# Shaping a nanobody against a winged helix-turn-helix regulator

The target is a winged helix-turn-helix transcriptional regulator, or possibly one domain of it. The site combines helices bearing charged and aliphatic side chains with a pair of short strands and the turn between them.

Target sequence: MKHGKRERCVLTGVIETELDILERHVDVLKVLQEHQPMGIIKLSELTNYPQHMVRYSLRILEQDGLIEPSPQGAVTTGDAEKAMEILKKTLDNLINKTEEIKKKIK

Starting nanobody (VHH): QLQLVESGGGLVQAGGSLRLSCTASGSARALGWFRQGPGKEREFVAYIKVKSGGTYYADSVKGRFTISRDNAKNTLYLQMNSLKSEDTAVYYCAALEFDEWEFNVWGKGTRVTVSS

Structure prediction before any mutation:
């Protein structure tokens, strides 16, 4: 599957966009878990997302209680590991749901 | 245009106390103190989160320095007790603005000299 350019389905476009955003949040959180504390410029460099997108992800992660500011940049809270475990289970449920929807196409 | 103005620096004997003040012209999500000693890089001293009131201290000052804030006056304080010669530095008030993740607004500094 690759790479590259994909055809977009009208019915899934919003979902695909939201999954891309979720992936960015996960990428930022994982870099913080490994290299915290870290500021926006370094996060942008390590994740290869533009700074404004990193800033948006940091805002969302803070609103969810997963990160907080520090003198040297963003750091994860004690809730981050549990939140990632919950996310994995939620993604499994989404996989099942997409399989159910796919079965209806025949 | 958030502006920060420090005051309260001066000469003090080792073991003494001094209180620094910083008046902020607007809001920020965190306010703090950094310092730069002779021949050293600027280092973190303490900060307070504006919304929660949570405080953080560098290990070198923990137990001796207390950061506090007066919401009505929009003023940040640093109470420095049990001062040592190694506390000699220019002390800077700093702010972390909204949507920033490193301190990005700085005052001009106030000099503290601890003599033996």

None of these binders has been made or assayed, so every structure and binding effect is a prediction. Residues are numbered sequentially along each chain, not by an antibody scheme. Each step applies one or more replacements to the incumbent, the best binder so far.

At the start, binder W101 lies among target I40, L58, E62, I67, E68, P69 and A74. Binder F44, Y47 and F103 gather around target P71, and salt bridges reach target R55, R59, E62 and E68.

## Step 1: L96→Q

This replacement is expected to leave affinity about the same. Leucine rests against target P69, whereas glutamine hydrogen-bonds to the backbone of target S70. Binder Y47 also moves its hydrogen bond from target P69 to S70. Trading nonpolar packing for a polar contact seems roughly even, and the starting design stays.

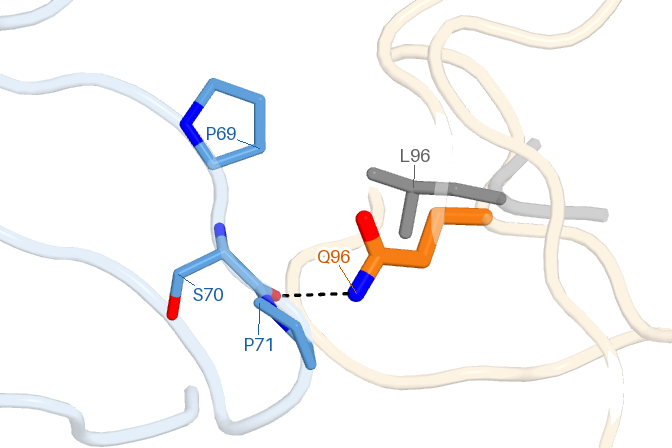
L96→Q, with the old side chain in gray, the new one in orange, and target P69, S70 and P71 in blue. Dashes in these pictures mark polar contacts in a single prediction; the text follows the consensus of the predictions, so the two can differ.

## Step 2: Y47→K/W101→Y

The pair is expected to reduce affinity. Y47 hydrogen-bonds to the backbone of target P69 and packs against P71, but lysine only grazes that stretch. Tyrosine at 101 keeps most of tryptophan's neighbors and adds hydrogen bonds to target E62, G73 and A74, while binder K49 loses its salt bridge to target E68. The new bonds apparently do not cover the losses.

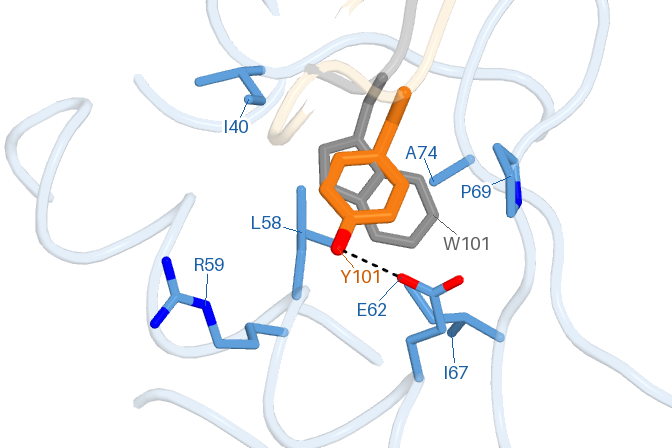
W101→Y among target I40, L58, E62, I67, P69 and A74.

## Step 3: L96→W/W101→Y

A large reduction in affinity is expected. Both original residues touch target P69, and the variant cannot be placed reliably. Enlarging one side chain while shrinking the other may spoil their shared fit, though neither can be blamed alone.

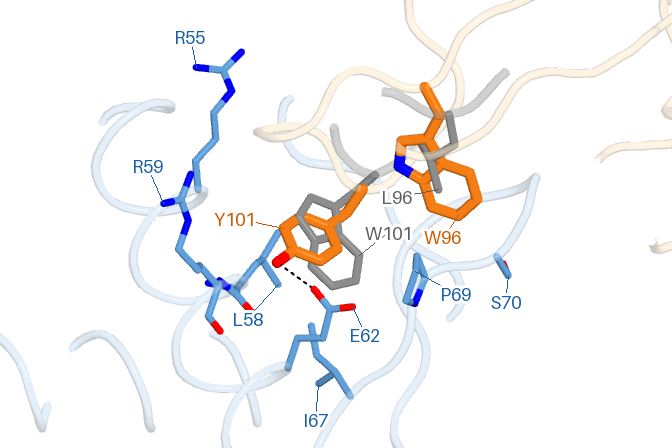
L96→W/W101→Y near target L58, E62, I67 and P69.

## Step 4: R29→A/Y47→W

Affinity is expected to fall. Alanine gives up arginine's salt bridge to target E62 and finds no lasting contact. Tryptophan at 47 leans on target P69 but lacks tyrosine's backbone hydrogen bond and its contact with target P71. Either loss could matter.

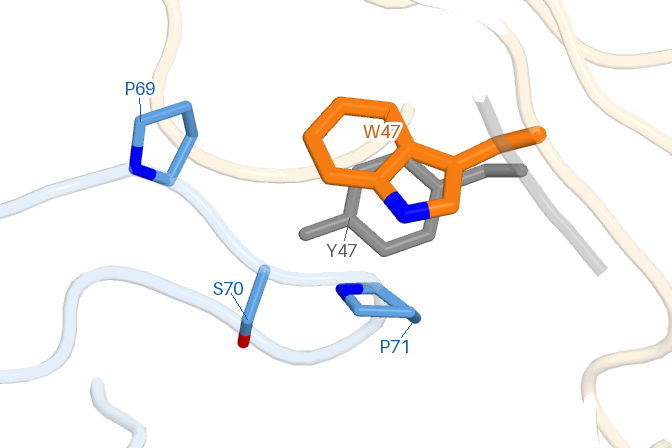
Y47→W beside target P69, S70 and P71.

## Step 5: R29→H/Y47→L

These replacements are expected to reduce affinity, and they yield no dependable binding geometry. Histidine is shorter than arginine and mostly neutral, so it is probably a poorer partner for target E62. Leucine has no hydroxyl to offer the backbone of target P69.

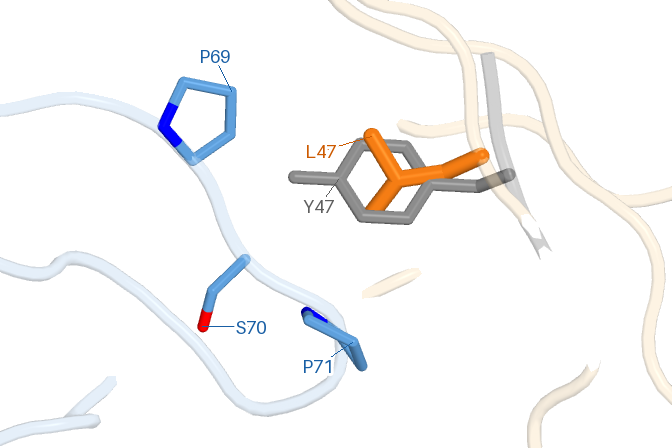
Y47→L next to target P69, S70 and P71.

## Step 6: R29→T

On its own, this replacement is expected to lower affinity. Short, uncharged threonine cannot reproduce the salt bridge to target E62. That bridge may help steady the starting pose, although the variant's placement is too uncertain to confirm it.

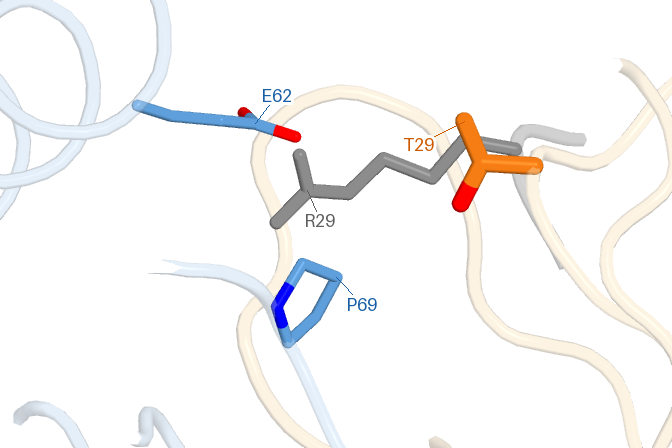
R29→T with target E62 and P69.

## Step 7: Y47→N

Reduced affinity is the expected result. Asparagine merely brushes target P71 and loses the hydrogen bond to P69, and the bridge from binder K49 to target E68 disappears too. Polarity alone seems insufficient here: in this pose, tyrosine's ring probably supplies both packing and the reach to position its hydroxyl.

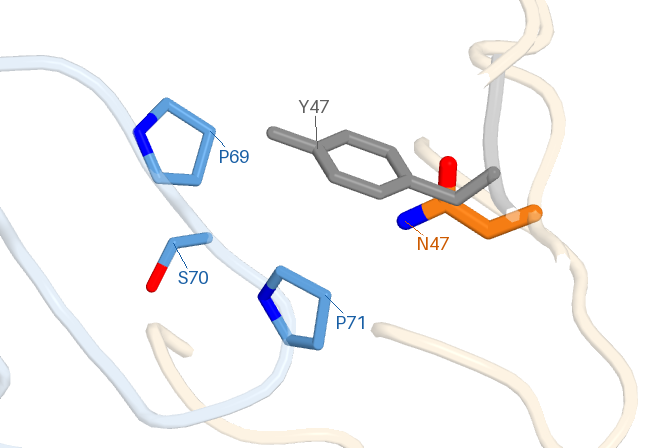
Y47→N alongside target P69, S70 and P71.

## Step 8: E100→K/W101→M

This combination is expected to reduce affinity sharply. Lysine reverses a charge that pairs with target R55, and flexible methionine replaces the broad ring lying against target L58 and I67. Repulsion and poorer packing are both plausible, but there is no trustworthy pose to examine.

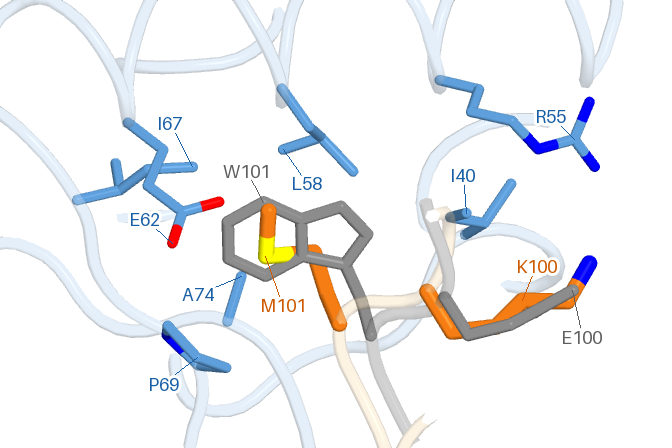
E100→K/W101→M near target I40, R55, L58 and I67.

## Step 9: L96→R/D99→N

Expected affinity drops steeply, and the binder's position becomes uncertain. Asparagine removes the charge that D99 pairs with target R59, while arginine puts a long, charged side chain where leucine meets target P69. Both make the binder more positive, which may suit the region around target R55 and R59 poorly.

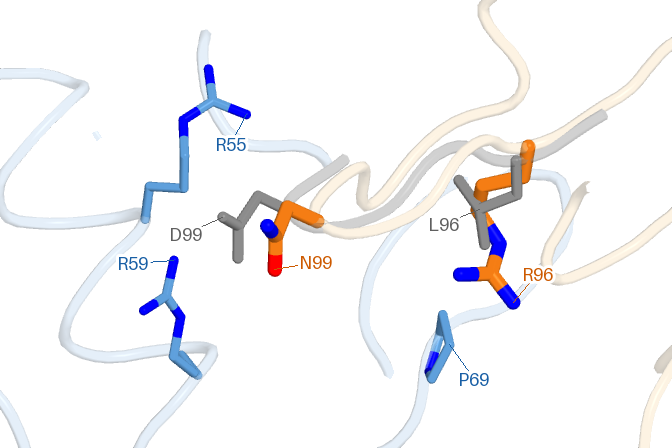
L96→R/D99→N with target R55, R59 and P69.

## Step 10: R29→E/F103→V

Together these are expected to enhance affinity, and the variant becomes the incumbent. E29 loses the bridge to target E62 and has no stable partner. Valine keeps the packing against target P71 and adds a backbone-to-backbone hydrogen bond with it, perhaps because a smaller side chain lets the main chains approach. Neither replacement is tried alone, so the credit cannot be divided.

The pose also shifts. Binder F34 now meets target S70, binder F44 moves from target P71 to E68 and P69, and binder Y47 loses its earlier hydrogen bond and packing. In the new arrangement, binder K49 pairs with target E62, and binder E100 lies against target G39 and I41.

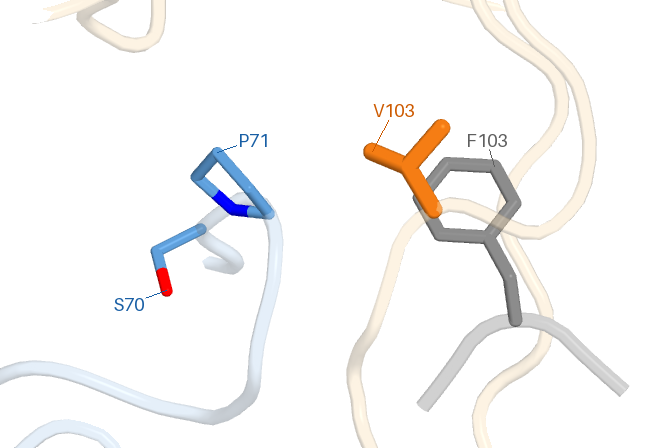
F103→V beside target S70 and P71.

## Step 11: D99→A/W101→L

Against the new incumbent, this pair is expected to reduce affinity greatly. D99 only skims target I40 and R55, whereas W101 packs widely and forms a backbone hydrogen bond with target G73. The lost tryptophan is therefore the likelier cause, though the variant gives no reliable structure to check.

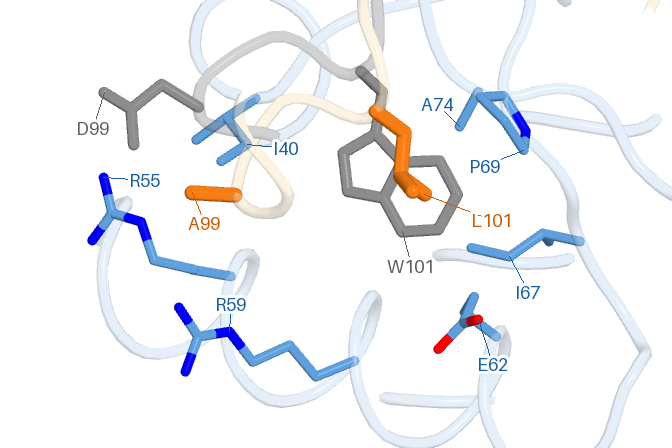
D99→A/W101→L near target I40, R55, E62, I67 and P69.

## Step 12: W101→E

A severe loss of affinity is expected from this single replacement, and no convincing pose emerges. Glutamate removes the ring that covers target L58, I67, P69 and A74 and would bring a negative charge near target E62. Both effects probably hurt, since burying a charge among nonpolar groups is costly.

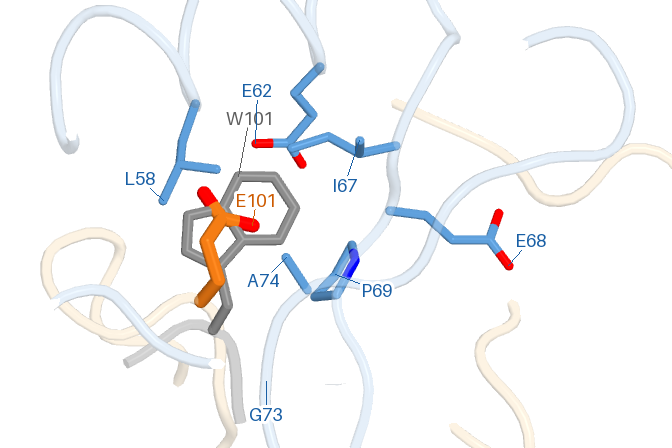
W101→E among target L58, E62, I67, P69 and A74.

## Step 13: K49→R

This replacement is expected to enhance affinity and is carried forward. Arginine retains lysine's salt bridge to target E62 and also packs against that residue. Its broad, flat guanidinium group may provide a closer fit, apparently enough to outweigh sitting near the like charge of target R59.

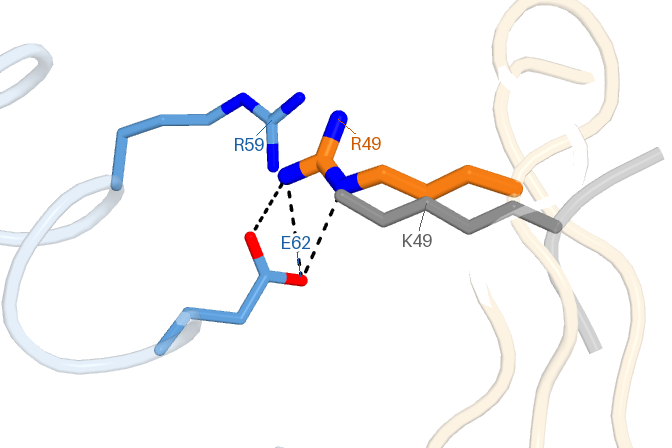
K49→R with target R59 and E62.

## Step 14: Y56→T

The change is expected to reduce affinity. Tyrosine lies against target E62, which threonine hardly reaches, and binder R49 stops packing there as well. A new hydrogen bond from binder E100 to the backbone of target I40 does not compensate. The ring may both cover the glutamate and help position the arginine.

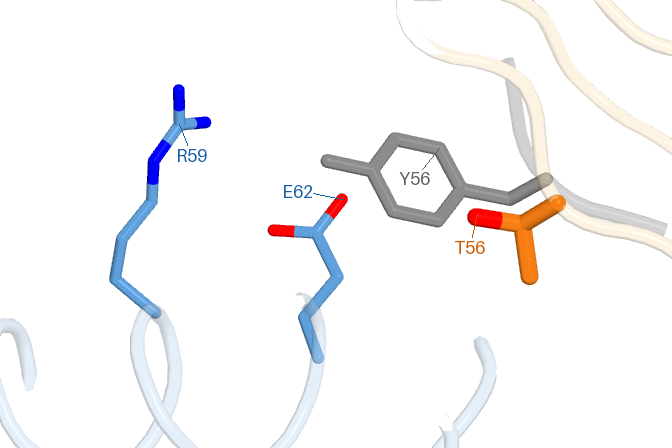
Y56→T beside target R59 and E62.

## Step 15: E100→D/W101→F

Affinity is expected to fall substantially. E100 packs against target G39 and I41 and hydrogen-bonds to the I41 backbone, but the shorter aspartate makes only glancing contacts. Phenylalanine loses touch with target E68 and G73, and its backbone bonds to target S70 instead. Both replacements preserve chemical class, which suggests that size matters at one or both positions.

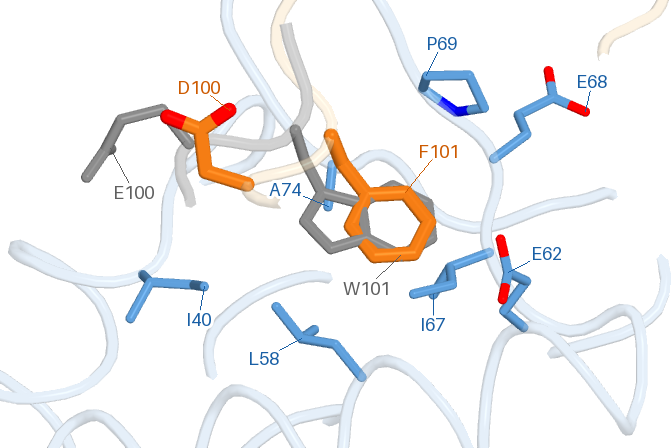
E100→D/W101→F near target I40, L58, E62, I67 and E68.

## Step 16: E102→G/V103→Y

These replacements are expected to cut affinity markedly. In the incumbent, E102 rests on target Q72 and V103 holds target P71, while the variant has no well-defined placement. Glycine may loosen the loop, and bulky tyrosine may obstruct the backbone hydrogen bond at 103.

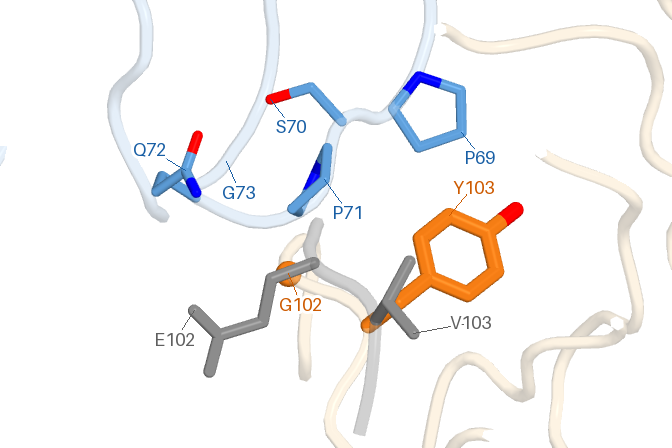
E102→G/V103→Y along target P69, S70, P71, Q72 and G73.

## Step 17: R49→L/Y56→D

Much lower affinity is expected. Both original residues engage target E62. Leucine cannot form the salt bridge, and aspartate swaps a packing ring for a charge that could repel the glutamate. This reading rests on chemistry, because the variant's own pose is unresolved.

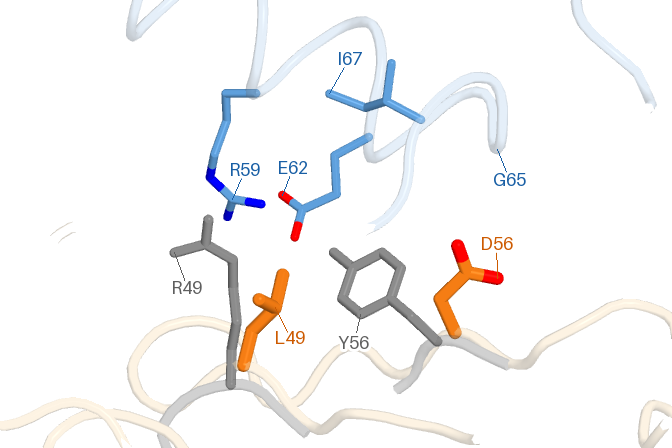
R49→L/Y56→D laid onto the incumbent's pose, with target R59, E62, G65 and I67.

## Step 18: W101→F

This replacement alone is expected to reduce affinity strongly. Phenylalanine keeps most of tryptophan's neighbors but loses target E68, and its backbone hydrogen bond moves from target G73 to S70. Binder D99 gains packing against target I40 and R55, and binder E100 switches its hydrogen bond from target I41 to I40. These modest changes do not fully explain so large an effect, but a single ring may fill the space less well.

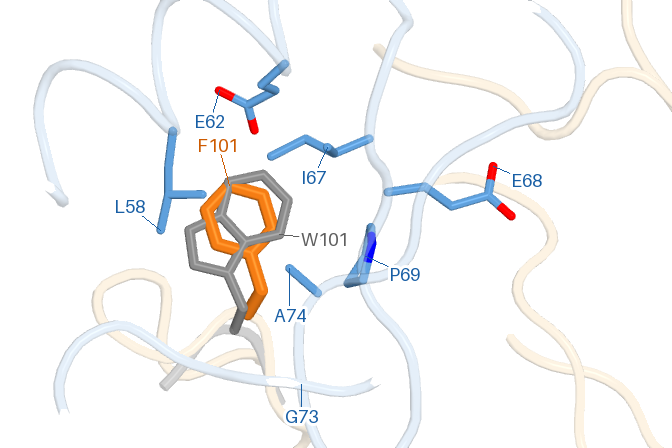
W101→F among target L58, E62, I67, E68, P69 and G73.

## Step 19: R49→K/W101→Y

The expected outcome is a large reduction in affinity. Lysine stays near target R59 but here loses both the packing and the salt bridge to target E62. Tyrosine hydrogen-bonds to that glutamate, yet like phenylalanine it loses target E68 and moves its backbone bond to target S70. The added hydroxyl seems unable to offset the combined losses.

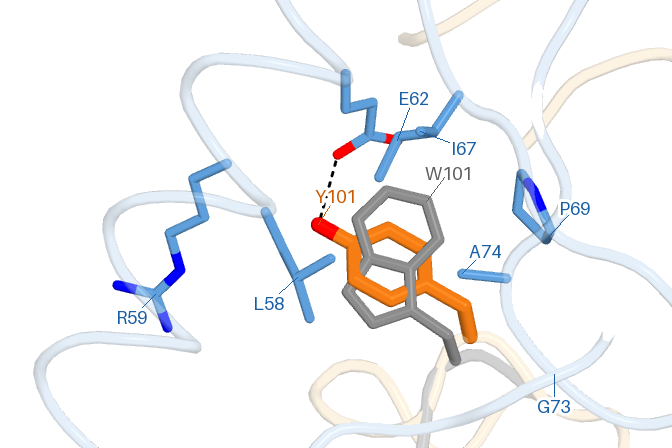
W101→Y with target L58, R59, E62, I67, P69 and G73.

## What this target wants

The best design is the incumbent from step 13, carrying R29→E/K49→R/F103→V. It is expected to have much higher affinity than the starting nanobody, though its interface is modeled with only moderate confidence.

Final nanobody: QLQLVESGGGLVQAGGSLRLSCTASGSAEALGWFRQGPGKEREFVAYIRVKSGGTYYADSVKGRFTISRDNAKNTLYLQMNSLKSEDTAVYYCAALEFDEWEVNVWGKGTRVTVSS

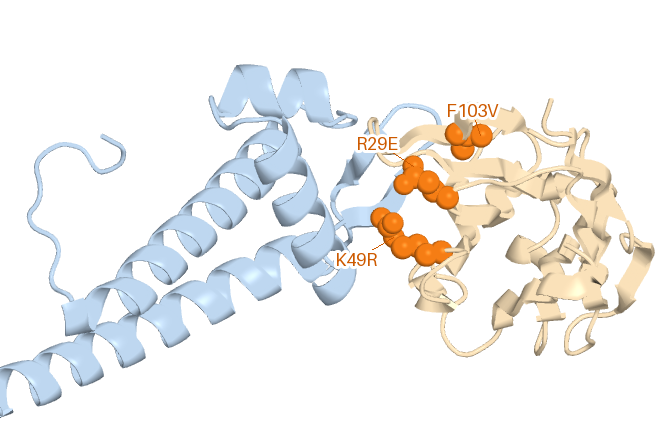
The final complex, with the target in pale blue, the binder in pale orange and the side chains that differ from the start as orange spheres.

Above all, the predictions favor tryptophan at binder position 101, spread over target L58, E62, I67, E68, P69, G73 and A74. Every variant lacking it has lower expected affinity, even when phenylalanine is the only change.

Around target E62, they favor arginine at binder 49 and tyrosine at 56. Binder Y47 is also worth keeping: in the final model it hydrogen-bonds to target E62 and packs against P69. Along target E68 to P71, binder F34, F44, L96, V103 and W106 supply nonpolar surface. Glutamine is tolerated at 96 in the starting design, and compact valine at 103 is supported only in combination with E29.

The predictions also favor keeping the binder's acidic loop residues, with D99 bridging to target R55, E100 reaching the backbone of target I41 and E102 resting on target Q72, although these positions are only changed in pairs. They argue against shrinking W101, making this loop more positive, or stripping the charge and packing that binder positions 49 and 56 offer target E62.